Engineer: The target is a fimbrial protein from an unclassified Bdellovibrio.

Target sequence: MKSIKIAAALFSTLAVGTSAFAAYGPTGTLTISGVVAVVNELEVTATANATALNITGGETDKLVATVSEHSNNLNGYKIKMKSANGGQLVNTANSSVKTAYKLGYNGATKVTLSTGDTDMKTVNALTGLTTVSSNVNVDVTALATAAAGTYSDTITVSIVAN

Starting nanobody, numbered sequentially: QVQLQESGGGLVQPGGSLRLSCAASGLTFSRASRSWYRQAPGKERELVATTTSSGGIAQYADSVKGRFTISRDNAKNTVSLQMNSLKPEDTAVYYCNLFQQTIGGIYDYWGQGTQVTVSS

In silico complex, binder last:
């Protein structure tokens, strides 16, 4: 028996490319597999507060949006934010007229956004497809002598795989 | 034009329950938030509960967490607020809101309100 045995057996490796030697024995193996595509995405849902911020009196901890974070990335993800106006609500008729705001994500300490990305939340690992919601809250600095007009900024929210 | 109609308000004793409902008529957007706000006399209108456009995730004001539950039924175009363990400080007019911010514009619709009174 043993005669040729050795040359062939572990060549299962030989084959390689999925090839196998035909060998009778008390056991055999079958490998089965499938692939799950990566999901790493978000949805921003604004509240009516987002367009009704008090410029003259200011705001404290006002909920302006929720972000639905949706990922199956085993290494987790980061949420990043940037502001077109660098953390300022700017009068659309006069860019010199503005007031600052700070933004908190998911209950974290509020920060002043810049025109570049700021890390707002880190998820270090996941074990499967997970969907969670995070609040977006703002503090607006009161501008008691505010000129008439619309004060605005645009915030970009990104979800980035780790 | 969207029109919103609240129902289910009334007088209830402390510890009681009410279920508010909001029916929307006209064209609505599935991606819009559905929210409940309330306003007590002399106070600013405050957000009580909101649900995302996907419908699976809700956010609540701290004062109502664990007592109130928002739900929406996109097929019937309704949003509801189950209010349990009611307190006198929950007394207010409750408003339904449908809101969506898009690149092309803002859709912001309010109902007329329904009174909730929690009193012994």
């Amino acid at each position: 028996m043993k005669s040729i045995k050795i040359a062939a057996a572990l060549f299962s490796t030989l084959a390689v490319g999925t090839s196998a030697f035909a060998a009778y024995g008390p056991t055999g193996t079958l490998t089965i597999s499938g692939v799950v595509a990566v999901v790493n995405e978000l949805e921003v849902t604004a509240t009516a507060n987002a367009t009704a911020l008090n410029i003259t009196g200011g705001e404290t901890d006002k909920l302006v949006a929720t972000v639905s974070e949706h990922s199956n990335n085993l290494n987790g993800y980061k949420i990043k934010m940037k502001s077109a106006n660098g953390g300022q609500l700017v009068n659309t008729a006069n860019s010199s007229v503005k007031t600052a705001y700070k933004l908190g994500y998911n209950g974290a300490t509020k920060v002043t956004l810049s025109t570049g990305d700021t890390d707002m939340k880190t998820v270090n690992a996941l074990t499967g497809l997970t969907t969670v919601s995070s609040n977006v809250n703002v503090d607006v600095t009161a501008l008691a002598t505010a000129a008439a007009g619309t004060y605005s900024d645009t915030i970009t929210v990104s979800i980035v795989a780790n | 034009q969207v029109q919103l109609q609240e129902s289910g308000g009334g007088l209830v004793q402390p510890g009681g329950s009410l279920r508010l409902s909001c029916a929307a008529s006209g064209l609505t957007f599935s991606r819009a938030s559905r929210s409940w706000y309330r306003q007590a006399p002399g106070k600013e209108r405050e957000l009580v509960a909101t649900t995302t456009s996907s419908g699976g995730i809700a956010q609540y004001a701290d004062s109502v967490k664990g007592r109130f539950t928002i739900s929406r039924d996109n097929a019937k175009n309704t949003v509801s607020l189950q209010m349990n363990s009611l307190k006198p400080e929950d007394t207010a007019v409750y408003y339904c809101n449908l809101f969506q911010q898009t690149i092309g514009g803002i859709y912001d619709y309010w109902g007329q309100g329904t009174q909730v009174t929690v009193s012994s």

Analyst: Every structure and binding outcome here comes from computation, not experiment.

Engineer: What does I57F do in the binder's CDR2?

Analyst: Ile57 rests against the target strand at Thr131, Val132 and Ser133. With phenylalanine there, predicted affinity increases, and this variant becomes the template. The ring meets the same residues and probably covers them more fully, although binder Gln59 loses its packing against target Thr66.

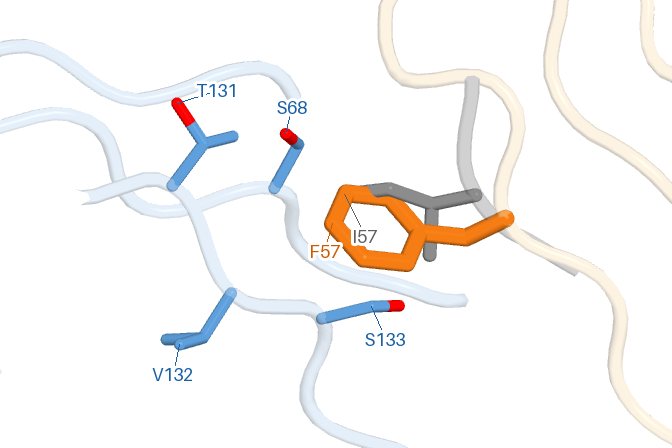
I57F beside target Thr131, Val132 and Ser133, with the old side chain in gray, the new one in orange and target residues in blue. Each close-up shows one of several predicted models, with close polar atoms joined by dashes; the discussion ignores those that don't recur across predictions.

Engineer: How about R31K with S33R in CDR1?

Analyst: Arg31 grazes target Glu43 and Thr45, while Ser33 hydrogen bonds to the backbone of target Ala46. The variant is expected to be a much weaker binder, so the template stays. The model cannot place it reliably. Arginine may be too long for a spot where serine reaches the backbone, but its effect cannot be separated from that of R31K.

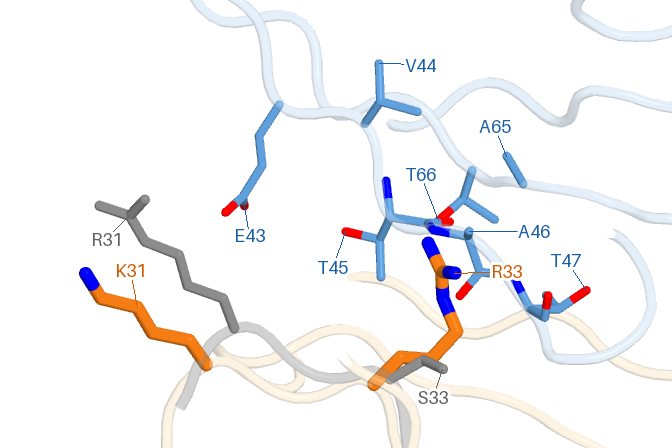
R31K and S33R overlaid on the template's pose, near target Glu43, Thr45 and Ala46.

Engineer: And S54E together with F57L, both in CDR2?

Analyst: Ser54 has no consistent partner, and Phe57 covers target Thr131 to Ser133. Predicted affinity decreases sharply, and neither mutation is kept. No dependable binding geometry emerges. Glutamate could be repelled by nearby target Glu43, leucine gives up the flat ring, and either might be responsible.

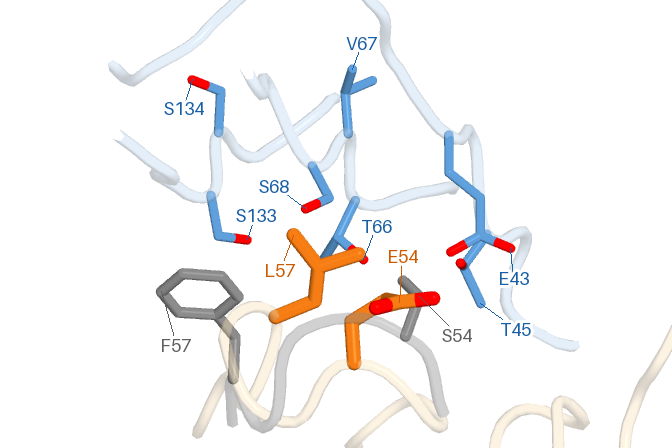
S54E and F57L laid onto the template's pose, with target Glu43, Ser68 and Ser133.

Engineer: What happens with S54R plus G105R in CDR3?

Analyst: Neither Ser54 nor Gly105 holds a lasting contact with the target. This variant outperforms the template in silico and replaces it, carrying both mutations forward. Arg54 lies against target Glu43 and forms a salt bridge with it, while Arg105 finds no regular partner. The charge pairing is the likelier explanation, though neither mutation is tested alone.

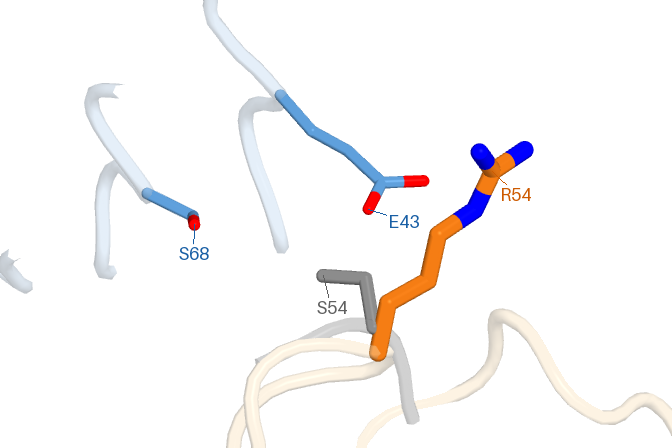
S54R with target Glu43 and Ser68.

Engineer: What about S53I and F57R in CDR2?

Analyst: Ser53 hydrogen bonds to target Glu43 and Thr45, and Phe57 sits over target Thr131 to Ser133. The pair is expected to hurt badly and is dropped. There is no trustworthy pose to inspect, but isoleucine cannot make the hydroxyl's hydrogen bonds, and arginine puts a flexible, charged group where a ring sat. Both could contribute.

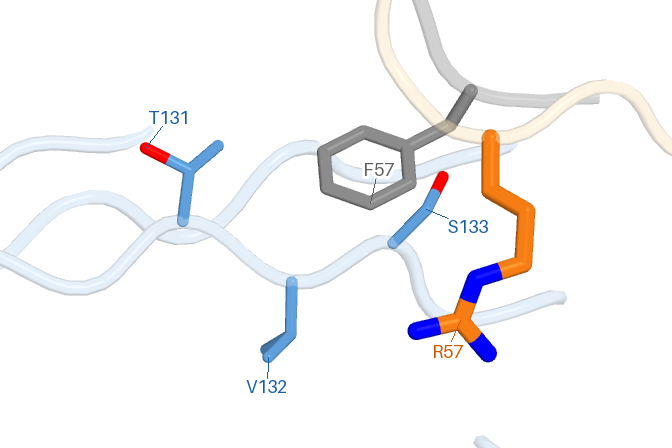
F57R with target Thr131, Val132 and Ser133.

Engineer: In CDR3, what does F99Y do by itself?

Analyst: Phe99 nestles against target Ala46, Thr47 and Ala48, where a strand leads into a helix. By the model, the tyrosine variant is far less likely to bind, so Phe99 stays. A single added hydroxyl leaves the binder without a convincing placement. That suggests a snug, largely nonpolar site with no room or hydrogen-bond partner for it.

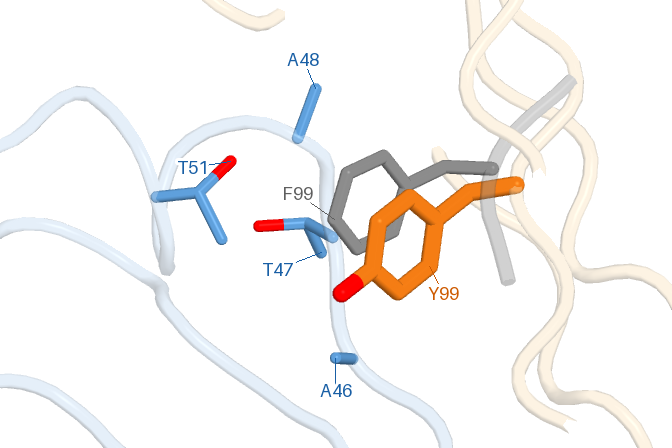
F99Y superimposed on the template's pose, beside target Ala46, Thr47, Ala48 and Thr51.

Engineer: How does G55L in CDR2 fare alongside Q100L in CDR3?

Analyst: Gly55 and Gln100 both lack stable target contacts. Predicted affinity is essentially unchanged, and the template stands. Neither leucine engages the target consistently, so the added hydrophobic surface presumably has nothing to bury itself against.

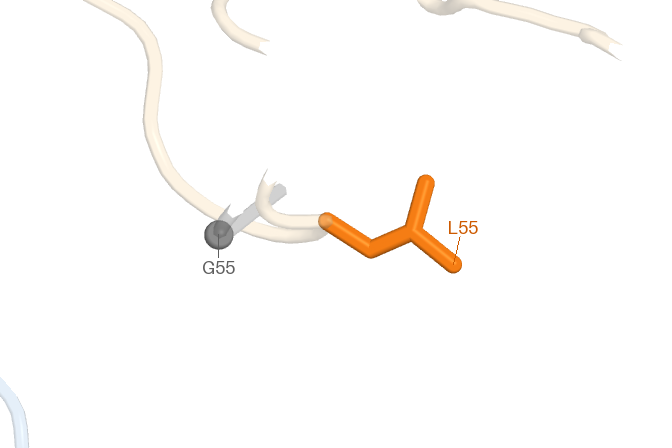
G55L, with the template laid onto the variant's pose and no target residue close enough to draw.

Engineer: Suppose T52N in CDR2 is combined with F99I.

Analyst: Thr52 lightly brushes target Thr66 and Ser133, while Phe99 lies over target Ala46 to Ala48. The combination underperforms severely in silico and is set aside. Its position on the target is unresolved. Branched isoleucine may be a poor stand-in for the flat ring, though Asn52 could share the blame.

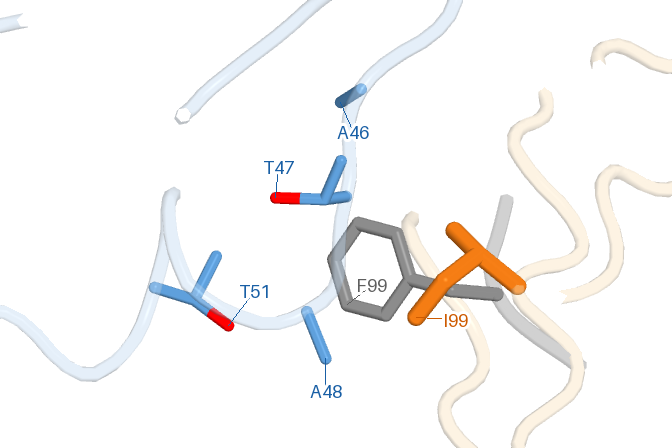
F99I placed on the template's pose, near target Ala46, Thr47, Ala48 and Thr51.

Engineer: What comes of F57S with Q101F in CDR3?

Analyst: Phe57 leans on target Thr131 to Ser133, and Gln101 only skims target Ala46 and Thr51. A much weaker binder is expected, so the template is retained. The model finds no reliable arrangement. Serine would remove most of the packing surface at binder position 57, and a ring at 101 might crowd the patch that binder Phe99 uses.

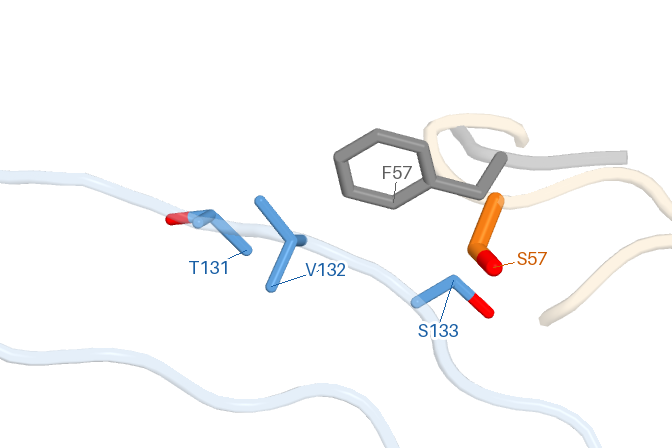
F57S overlaid on the template's pose, with target Thr131, Val132 and Ser133.

Engineer: And A32L in CDR1 with I106L in CDR3?

Analyst: Ala32 has a glancing contact with target Thr45, as Ile106 does with target Thr51. Predicted affinity decreases steeply, and both mutations are discarded. No clear pose results, and such faint original contacts do not explain the loss. Perhaps the larger residue at binder position 32 distorts CDR1, but that is conjecture.

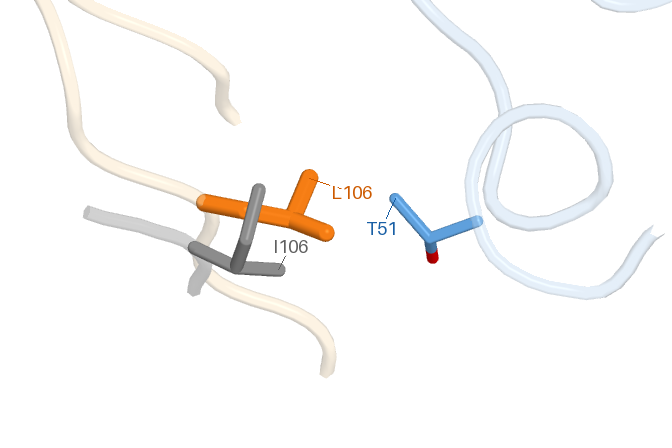
I106L laid onto the template's pose, next to target Thr51.

Engineer: What if F57I is paired with F99L?

Analyst: Phe57 covers target Thr131 to Ser133, and Phe99 covers target Ala46 to Ala48. Replacing both is expected to hurt greatly, so the rings remain. The variant has no credible docking position. Since the starting design forms a modelled interface with Ile57, suspicion falls more on Leu99, although the two losses may compound.

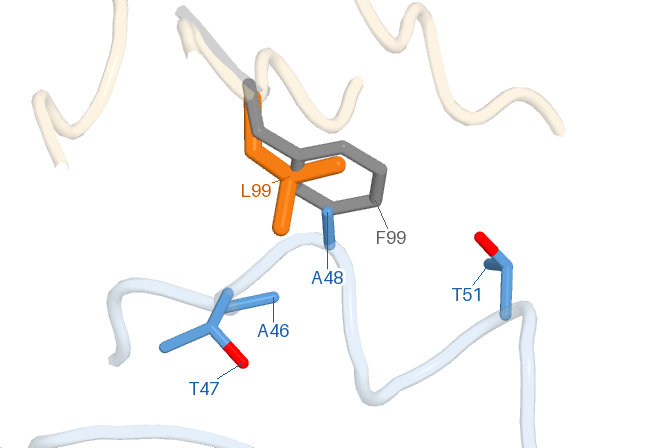
F99L on the template's pose, beside target Ala46, Thr47, Ala48 and Thr51.

Engineer: What does G55L do alone?

Analyst: Gly55 makes no persistent contact with the target. By the model, the variant is about as likely to bind as the template, which stays in place. Leu55 just reaches target Ser68 and Thr131, probably burying too little surface to matter.

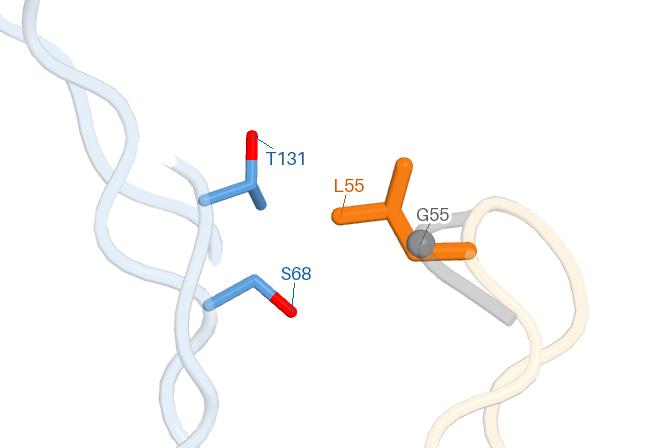
G55L with target Ser68 and Thr131.

Engineer: How about S53R with I106T?

Analyst: Ser53 forms hydrogen bonds with target Glu43 and Thr45, and Ile106 grazes target Thr51. The variant performs on a par with the template in silico and is not adopted. Arg53 lies along target Glu43 and makes a salt bridge to it, while Thr106 has no lasting contact. The bridge may merely offset the lost interactions, especially as binder Arg54 already pairs with that glutamate in the template.

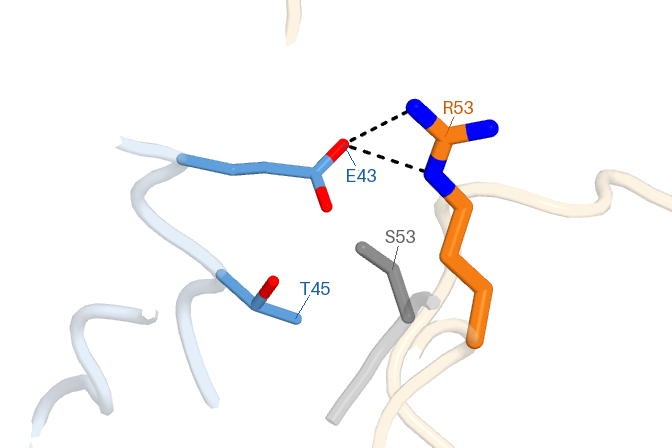
S53R with target Glu43 and Thr45.

Engineer: What is the effect of F99L with Q101E?

Analyst: Phe99 sits against target Ala46 to Ala48, with Gln101 at the fringe of target Ala46 and Thr51. The model rates this variant much less likely to bind, and the template is kept. Its placement is too uncertain to read contacts from. Losing the ring fits the other results at binder position 99, though a new negative charge beside that patch could also be costly.

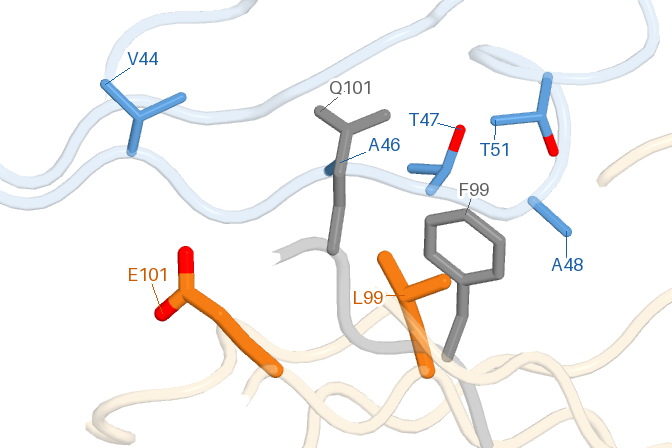
F99L and Q101E superimposed on the template's pose, near target Ala46, Thr47, Ala48 and Thr51.

Engineer: And S53G together with G55L?

Analyst: Ser53 hydrogen bonds to target Glu43 and Thr45, while Gly55 has no regular partner. This variant is expected to be a stronger binder and becomes the template. Gly53 keeps only light contact with target Glu43, Thr45 and Ser68, but Leu55 now settles against target Thr131. Binder Thr52 gains packing and a hydrogen bond with target Thr66, and binder Arg54 adds a backbone hydrogen bond to target Glu43.

Because G55L alone changes little, S53G makes the difference, at least when Leu55 is present. Glycine's small size and flexibility may let CDR2 fit closer, repaying the loss of serine's hydrogen bonds.

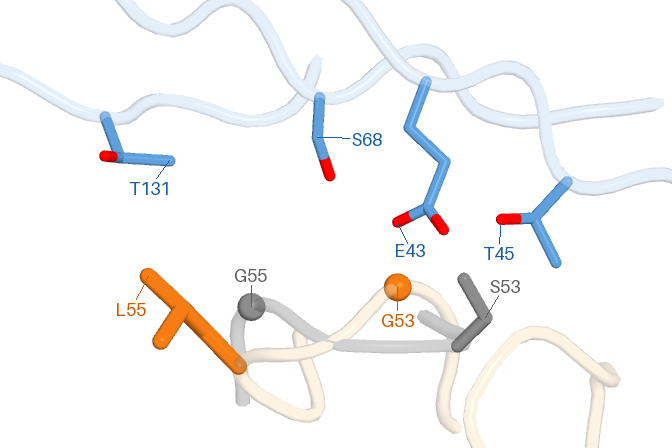
S53G and G55L with target Glu43, Thr45, Ser68 and Thr131.

Engineer: Which design comes out best overall?

Analyst: It is this template, carrying S53G, S54R, G55L, I57F and G105R. Its predicted affinity is far above that of the starting design, and confidence in its modelled interface is moderate.

Final sequence: QVQLQESGGGLVQPGGSLRLSCAASGLTFSRASRSWYRQAPGKERELVATTTGRLGFAQYADSVKGRFTISRDNAKNTVSLQMNSLKPEDTAVYYCNLFQQTIGRIYDYWGQGTQVTVSS

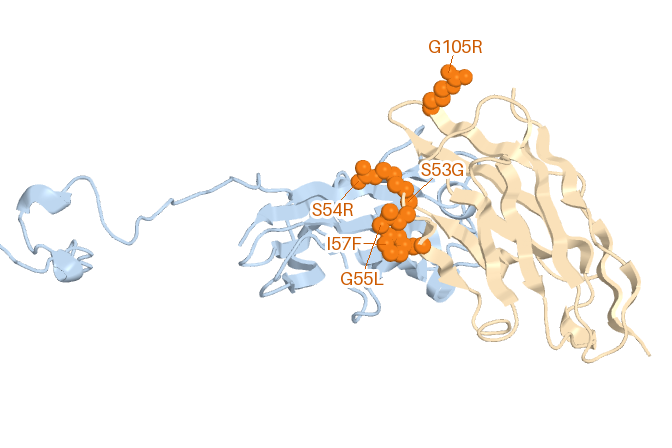
The whole final complex, with the target in pale blue, the binder in pale orange and side chains that differ from the start as orange spheres.

Engineer: So what does this target want from a binder?

Analyst: The predictions favor two phenylalanines on the binder: Phe57 over target Thr131 to Ser133, and Phe99 against target Ala46 to Ala48 and Thr51. In CDR2 they also favor Arg54 opposite target Glu43, and Gly53 combined with a hydrophobic Leu55 that reaches target Thr131.

Polar binder residues supply the surrounding hydrogen bonds: Ser33 to the backbone of target Ala46, Tyr37 to target Asn49, Thr52 to target Thr66 and Gln59 to target Asn135. Binder Arg31, Leu47 and Trp110 rest against target Glu43, Leu63 and Ala48, respectively. No variant isolates these supporting contacts.

The clearest thing to avoid is replacing binder Phe99, where even tyrosine is predicted to be very costly. Leucine, serine or arginine at binder position 57, bulk at 32 or 33 and an acid at 54 also look unfavorable, though each appears only alongside another mutation. Extra hydrophobic side chains offer no predicted gain where they fail to lie firmly against the target.